A minibinder against an actinomycete polyketide cyclase

The starting design was a 63-residue minibinder whose three helices lay against a largely nonpolar surface of a polyketide cyclase from Actinomycetes. All structures and effects on binding described here came from computation, not experiment.

Target sequence, possibly one domain of the protein: MRRSEVSTSALGPVPVAEAWERYADPSRWADWAPHLRRVELDGVPAGGSSRLHAGMSGRVHGRLGLAVDFVVDAVDEPARTWSWTVRLVRPVPGPFRLDLHHTLVEVPDDTGTSTVAGLVLRGPAPVVLAYRPVARWALRRLVS

Starting binder: MKLTEEQKKKLKKRLKKVVKELMKEFGLDEDDEDDREFAEGIYFLLYAIMMLNEEVYEAFFKQ

Predicted complex (target, then binder):
Amino acid sequence: MRRSEVSTSALGPVPVAEAWERYADPSRWADWAPHLRRVELDGVPAGGSSRLHAGMSGRVHGRLGLAVDFVVDAVDEPARTWSWTVRLVRPVPGPFRLDLHHTLVEVPDDTGTSTVAGLVLRGPAPVVLAYRPVARWALRRLVS
Amino acid sequence: MKLTEEQKKKLKKRLKKVVKELMKEFGLDEDDEDDREFAEGIYFLLYAIMMLNEEVYEAFFKQ
Repeated sequence: MRRSEVSTSALGPVPVAEAWERYADPSRWADWAPHLRRVELDGVPAGGSSRLHAGMSGRVHGRLGLAVDFVVDAVDEPARTWSWTVRLVRPVPGPFRLDLHHTLVEVPDDTGTSTVAGLVLRGPAPVVLAYRPVARWALRRLVS
Repeated sequence: MKLTEEQKKKLKKRLKKVVKELMKEFGLDEDDEDDREFAEGIYFLLYAIMMLNEEVYEAFFKQ
């Protein structure tokens, strides 16, 4: 299966530091990305939280009976970038892996500053092409 | 391809219904371009997953 790399981004008025905290706290992911119903972190009791860090792993329970397992590959808080890998586990383990690289960049605008949330997706072409608009929709919510 | 034409037709019909219910749940507007693209993305993502792995198709229709 051929792997492809695609990217997307969204611009919005949320300050870059707040947008970063929305990424850095997985318990908040469902607030801006409602297609991710809840996040379960390995080694953290249900209902608990942990700050995003390299080596963190868990399970994202999505809508429609889907779930993925994930591992956080890298986090750079000063640069406001992070990367993770996800694999389908429910309804059955899938044959694909999706690699995601997130960036946040502060940009000037007419009223002060805004944030561009960027995402690079790498994986099977049908999956990344279909997920790109889903991801962009969520990124708009992250920075809005 | 492992899915028959009948199975593909059944899948497409079911996915259209699923996406319609999802749009209602999230309060999405069909007249909004971004909401339409989100809904289309979900549809094609689910379709791709099931075409890539027929076990996913079978599990989906067992519910």

The binder's second helix ran through the middle of the site, setting Phe38 against target Val134 and Trp137, Ile42 against target Val134, Leu45 against target Val127, and Ile49 against target Phe96. The first helix covered target Pro34, Arg63 and Leu64, while the third met target Pro91 and Val92. Binder Glu25 and Asp34 formed salt bridges with target Arg63 and Arg140, respectively. Each candidate was made from, and compared with, the best design so far, called the baseline.

The first candidate combined F38S, L45M and L52F, and its predicted affinity was much lower. It could not be placed reliably on the target. Losing the ring that lay against target Val134 and Trp137 was a plausible cause, but the three effects could not be separated.

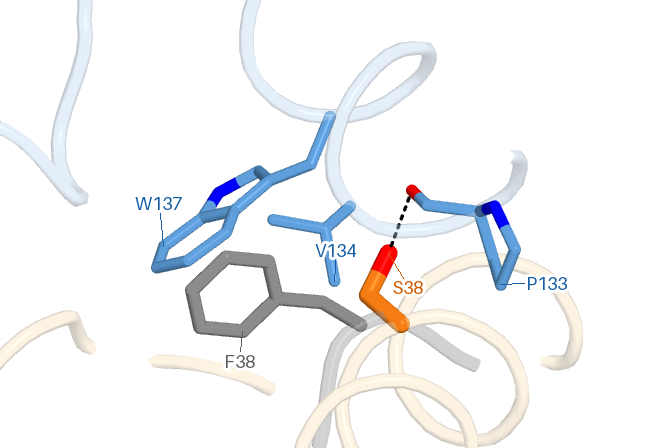
F38S beside target Pro133, Val134 and Trp137, with the old side chain gray, the new one orange and target residues blue. Only one of the repeated predictions is pictured each time, with dashes for its possible hydrogen bonds; the description keeps to bonds found in a majority of the models.

With F26L alone, predicted affinity was much higher. Leucine kept the phenylalanine's contacts with target Pro34 and Arg63, while target Leu64 exchanged binder Leu46 for Leu22 as a partner. The smaller side chain may have let the first helix settle better. This candidate became the baseline.

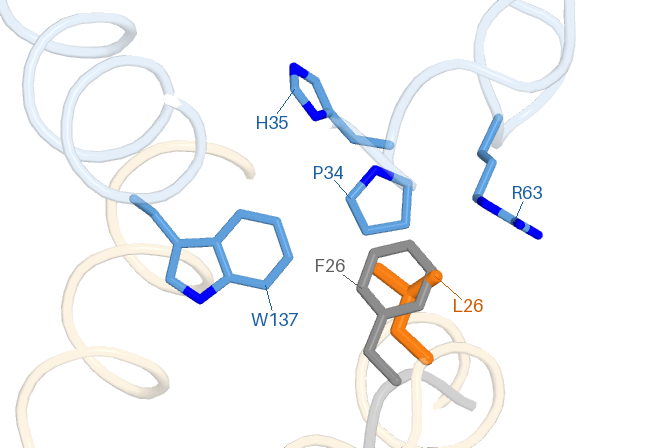
F26L with target Pro34, His35, Arg63 and Trp137.

I49Y lowered predicted affinity. Tyrosine met target Leu88 instead of Phe96, and nearby binder residues lost contacts with target Pro91, Pro95 and Pro124, suggesting that the larger ring displaced this end of the binder.

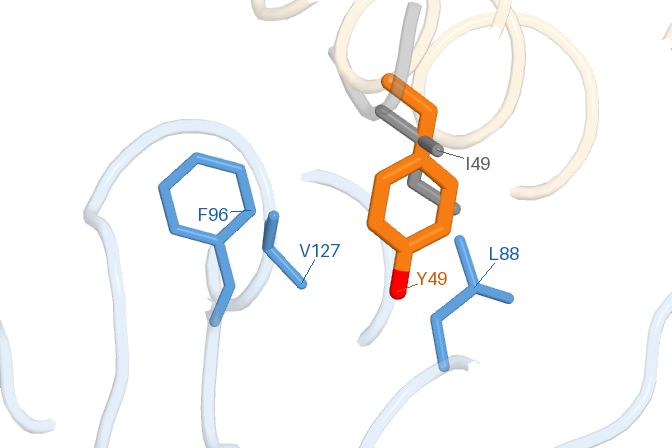
I49Y among target Leu88, Phe96 and Val127.

Together, L26Q, L46Y and L52W gave lower predicted affinity. The tyrosine hydrogen-bonded to the backbone of target Arg63, and the tryptophan traded target Pro124 for Pro95 and Phe96. However, the glutamine lacked leucine's contact with target Arg63, and binder Leu22 left target Leu64. These losses may have outweighed the gains.

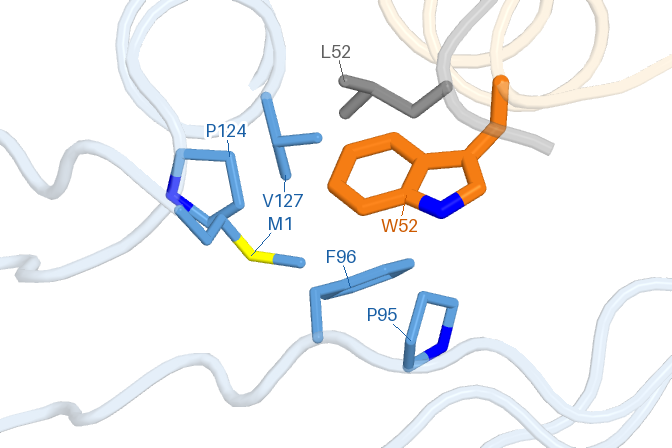
L52W near target Met1, Pro95, Phe96, Pro124 and Val127.

For F38V, predicted affinity was lower. Valine still reached target Trp137, but not His35 or Val134. Binder Asp35 also lost its hydrogen bond to target Trp137, and binder Ile42 left target Val134. Although contacts formed elsewhere, the broad ring appeared necessary to keep its neighbours seated.

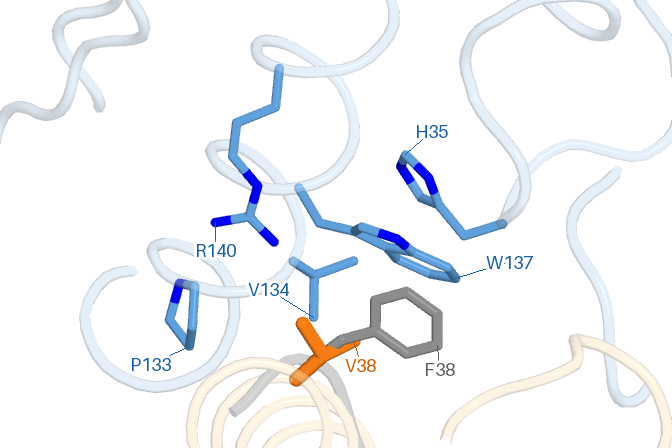
F38V with target His35, Pro133, Val134, Trp137 and Arg140.

A candidate carrying I49T, L52I and V56A had much lower predicted affinity. Threonine gave up target Phe96, alanine only grazed target Pro91 and Val92, and the new isoleucine met target Met1 and Pro126 instead of Pro124. Shrinking two nonpolar side chains probably left the target loop poorly covered.

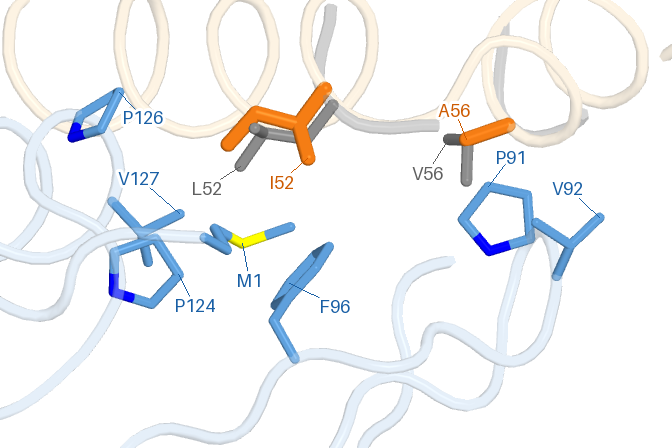
L52I and V56A beside target Met1, Pro91, Val92, Phe96, Pro124, Pro126 and Val127.

The replacements L26V, L52I and N53A left predicted affinity lower. Valine kept leucine's partners, and isoleucine lay against target Met1 and Phe96 rather than Pro124. Alanine could not make asparagine's hydrogen bond to the backbone of target Pro93, but the contacts did not single out a cause.

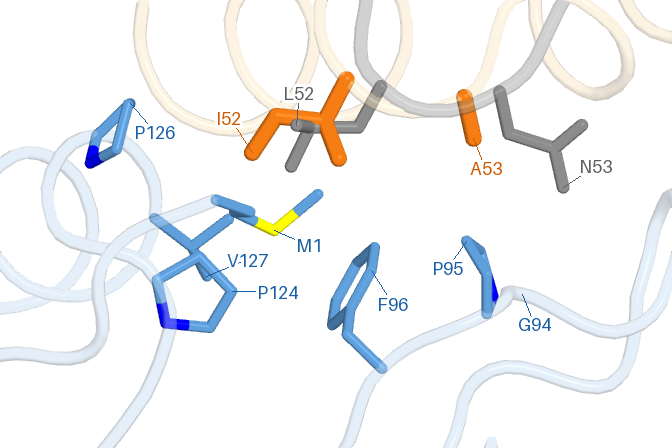
L52I and N53A near target residues including Met1, Pro95, Phe96 and Pro124.

When L28A, E55P and Q63N were combined, predicted affinity was lower. None of the new residues stayed in contact with the target. Losing leucine's cover of target Trp137 may have mattered, as may placing a proline in the binder's third helix.

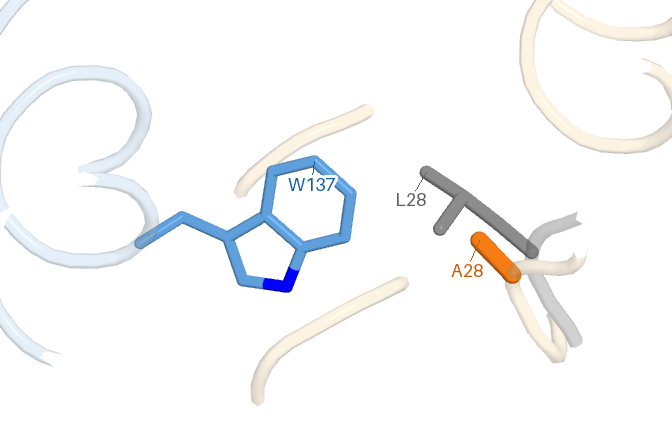
L28A next to target Trp137.

L45G left predicted affinity essentially unchanged, and it was not kept. Leucine had rested on target Val127 and Tyr131, whereas glycine merely brushed target Ala130. The contacts did not explain why so large a loss of side chain was tolerated.

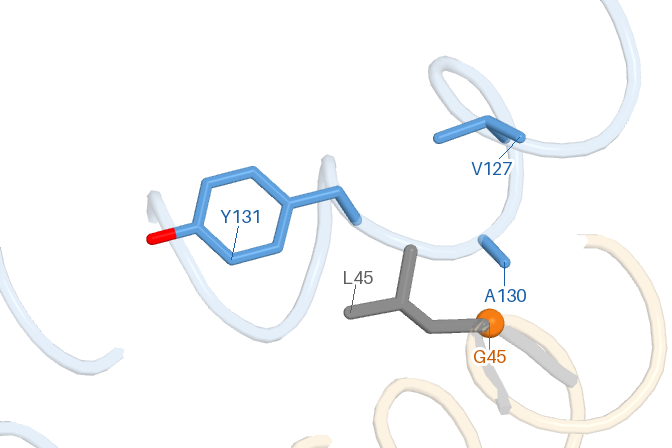
L45G with target Val127, Ala130 and Tyr131.

Combining E37M, F44E and E55I lowered predicted affinity. Methionine exchanged a salt bridge with target Arg136 for contact with target Pro133, the new glutamate sat against target Ala130, and isoleucine found no lasting partner. Removing a paired charge while placing another against nonpolar surface could have been costly.

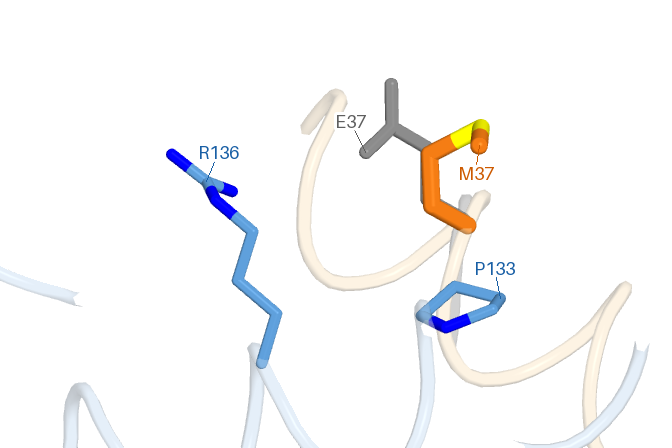
E37M beside target Pro133 and Arg136.

With L22D, E25K and I49R, predicted affinity was far lower, and no dependable binding arrangement emerged. Charges had replaced the nonpolar side chains facing target Leu64 and Phe96, and lysine had reversed the charge paired with target Arg63. Any of these might have disrupted the interface.

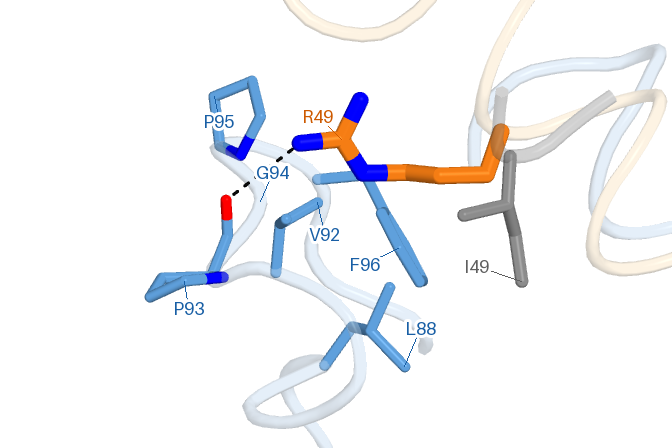
I49R alongside target Leu88 and the stretch from Val92 to Phe96.

The combination of L45F, L52I and N53S gave higher predicted affinity and became the baseline. Phenylalanine retained target Val127 and Tyr131, isoleucine reached target Met1 as well as Pro124, and binder Ala48 gained target Val127. Serine lost the hydrogen bond to target Pro93, so that bond was not essential here. Improved nonpolar fit was a likely explanation, though no one replacement could be credited.

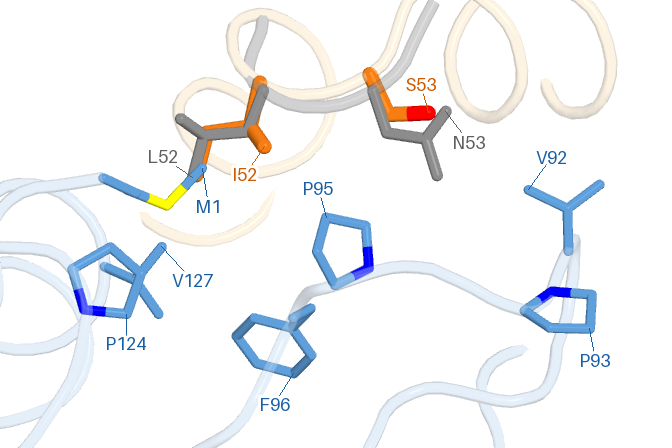
L52I and N53S with target Met1, Val92, Pro93, Pro95, Phe96, Pro124 and Val127.

Introducing I42M, F44N and I49Y made predicted affinity much lower. Methionine kept target Val134, and asparagine met target Ala130. Tyrosine touched target Leu88, Gly94 and Phe96 and hydrogen-bonded to the backbone of target Val92. As with the earlier I49Y, binder residue 52 left target Pro124, again suggesting displacement, although the contacts did not account for the size of the drop.

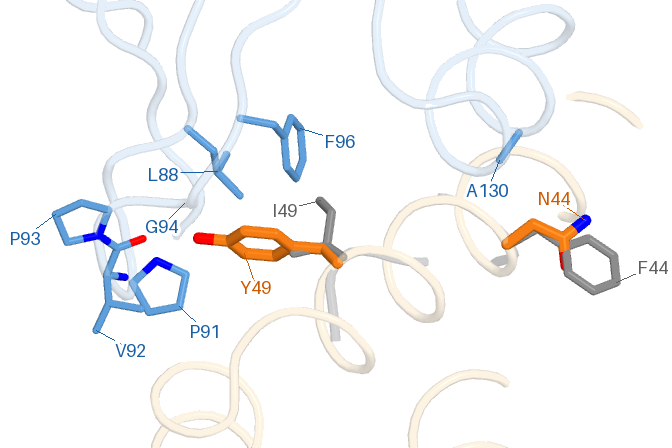
I49Y and F44N near target residues including Leu88, Val92, Gly94, Phe96 and Ala130.

For E37R, I42L and A59F together, predicted affinity was far lower. Leucine met target Leu64 instead of Val134, and binder Ile52 lost target Pro124, while the other two positions kept their partners. A shift of the central helix was one possible cause.

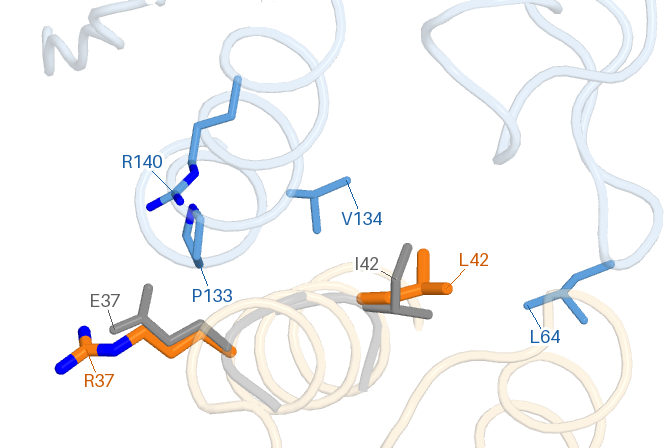
I42L and E37R with target Leu64, Pro133, Val134 and Arg140.

L22M made no appreciable difference to predicted affinity, so the baseline stood. Methionine lost target Arg63 but kept target Leu64, suggesting that either nonpolar side chain could serve there.

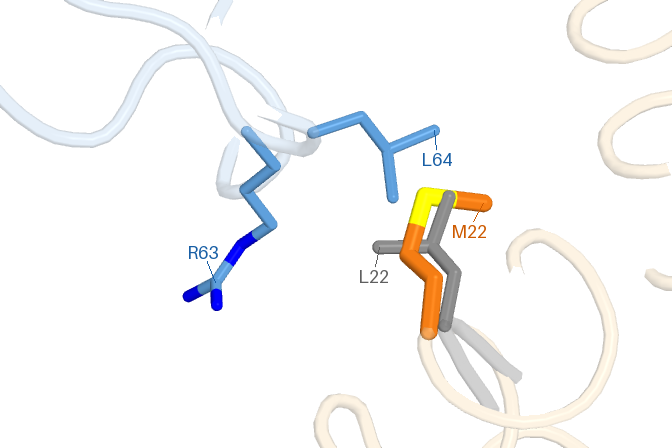
L22M beside target Arg63 and Leu64.

A candidate with L26E, F45M and I52V showed much lower predicted affinity. Glutamate formed a salt bridge with target Arg63 but gave up target Pro34. Methionine lost target Val127, and valine touched target Pro95 instead of Met1 and Pro124. The new charge pair apparently did not compensate for the nonpolar contacts lost.

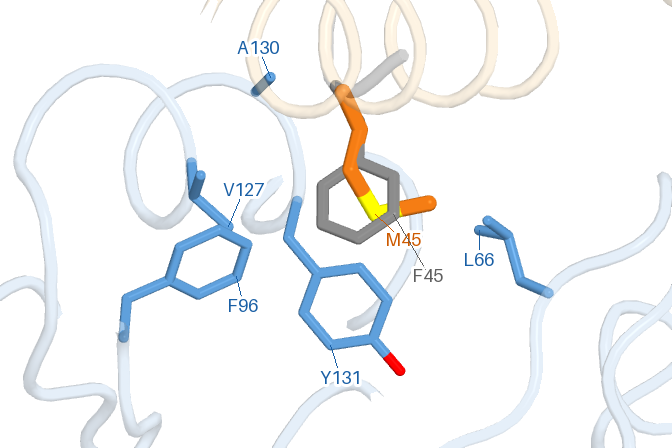
F45M among target Leu66, Phe96, Val127, Ala130 and Tyr131.

The best design overall carried F26L, L45F, L52I and N53S. Its interface was modelled with confidence, and its predicted affinity was much higher than that of the starting design.

Final binder: MKLTEEQKKKLKKRLKKVVKELMKELGLDEDDEDDREFAEGIYFFLYAIMMISEEVYEAFFKQ

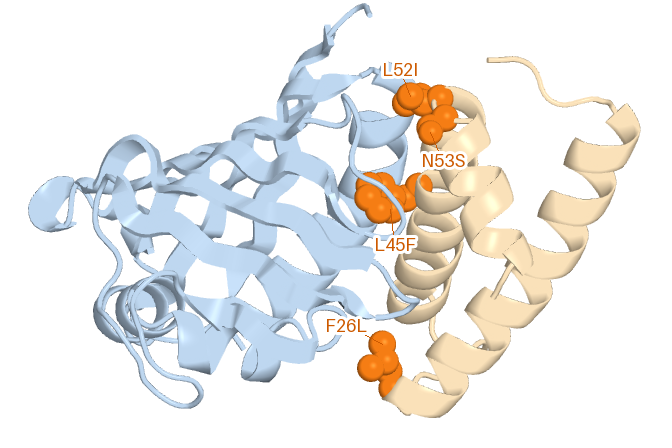
The final complex, with the target pale blue, the binder pale orange and the side chains that differ from the start as orange spheres.

Against this target, the predictions favored well-fitted nonpolar side chains. The clearest evidence, from single replacements in the binder, supported leucine over phenylalanine at 26 against target Pro34 and Arg63, phenylalanine over valine at 38 against target Val134 and Trp137, and isoleucine over tyrosine at 49 against target Phe96. Binder Phe45, Ile52 and Ser53 were favored only as a group. Binder Leu28, Ile42 and Val56 added nonpolar cover, and Glu25, Asp34 and Asp35 supplied polar contacts, though none was tested alone. Position 22 tolerated methionine, and position 45 even glycine in place of leucine. The predictions disfavored shrinking residue 38, as well as combinations that shortened the side chains facing the target's Pro91 to Phe96 loop or put charges into nonpolar contacts. An added hydrogen bond or salt bridge was no guarantee of higher predicted affinity.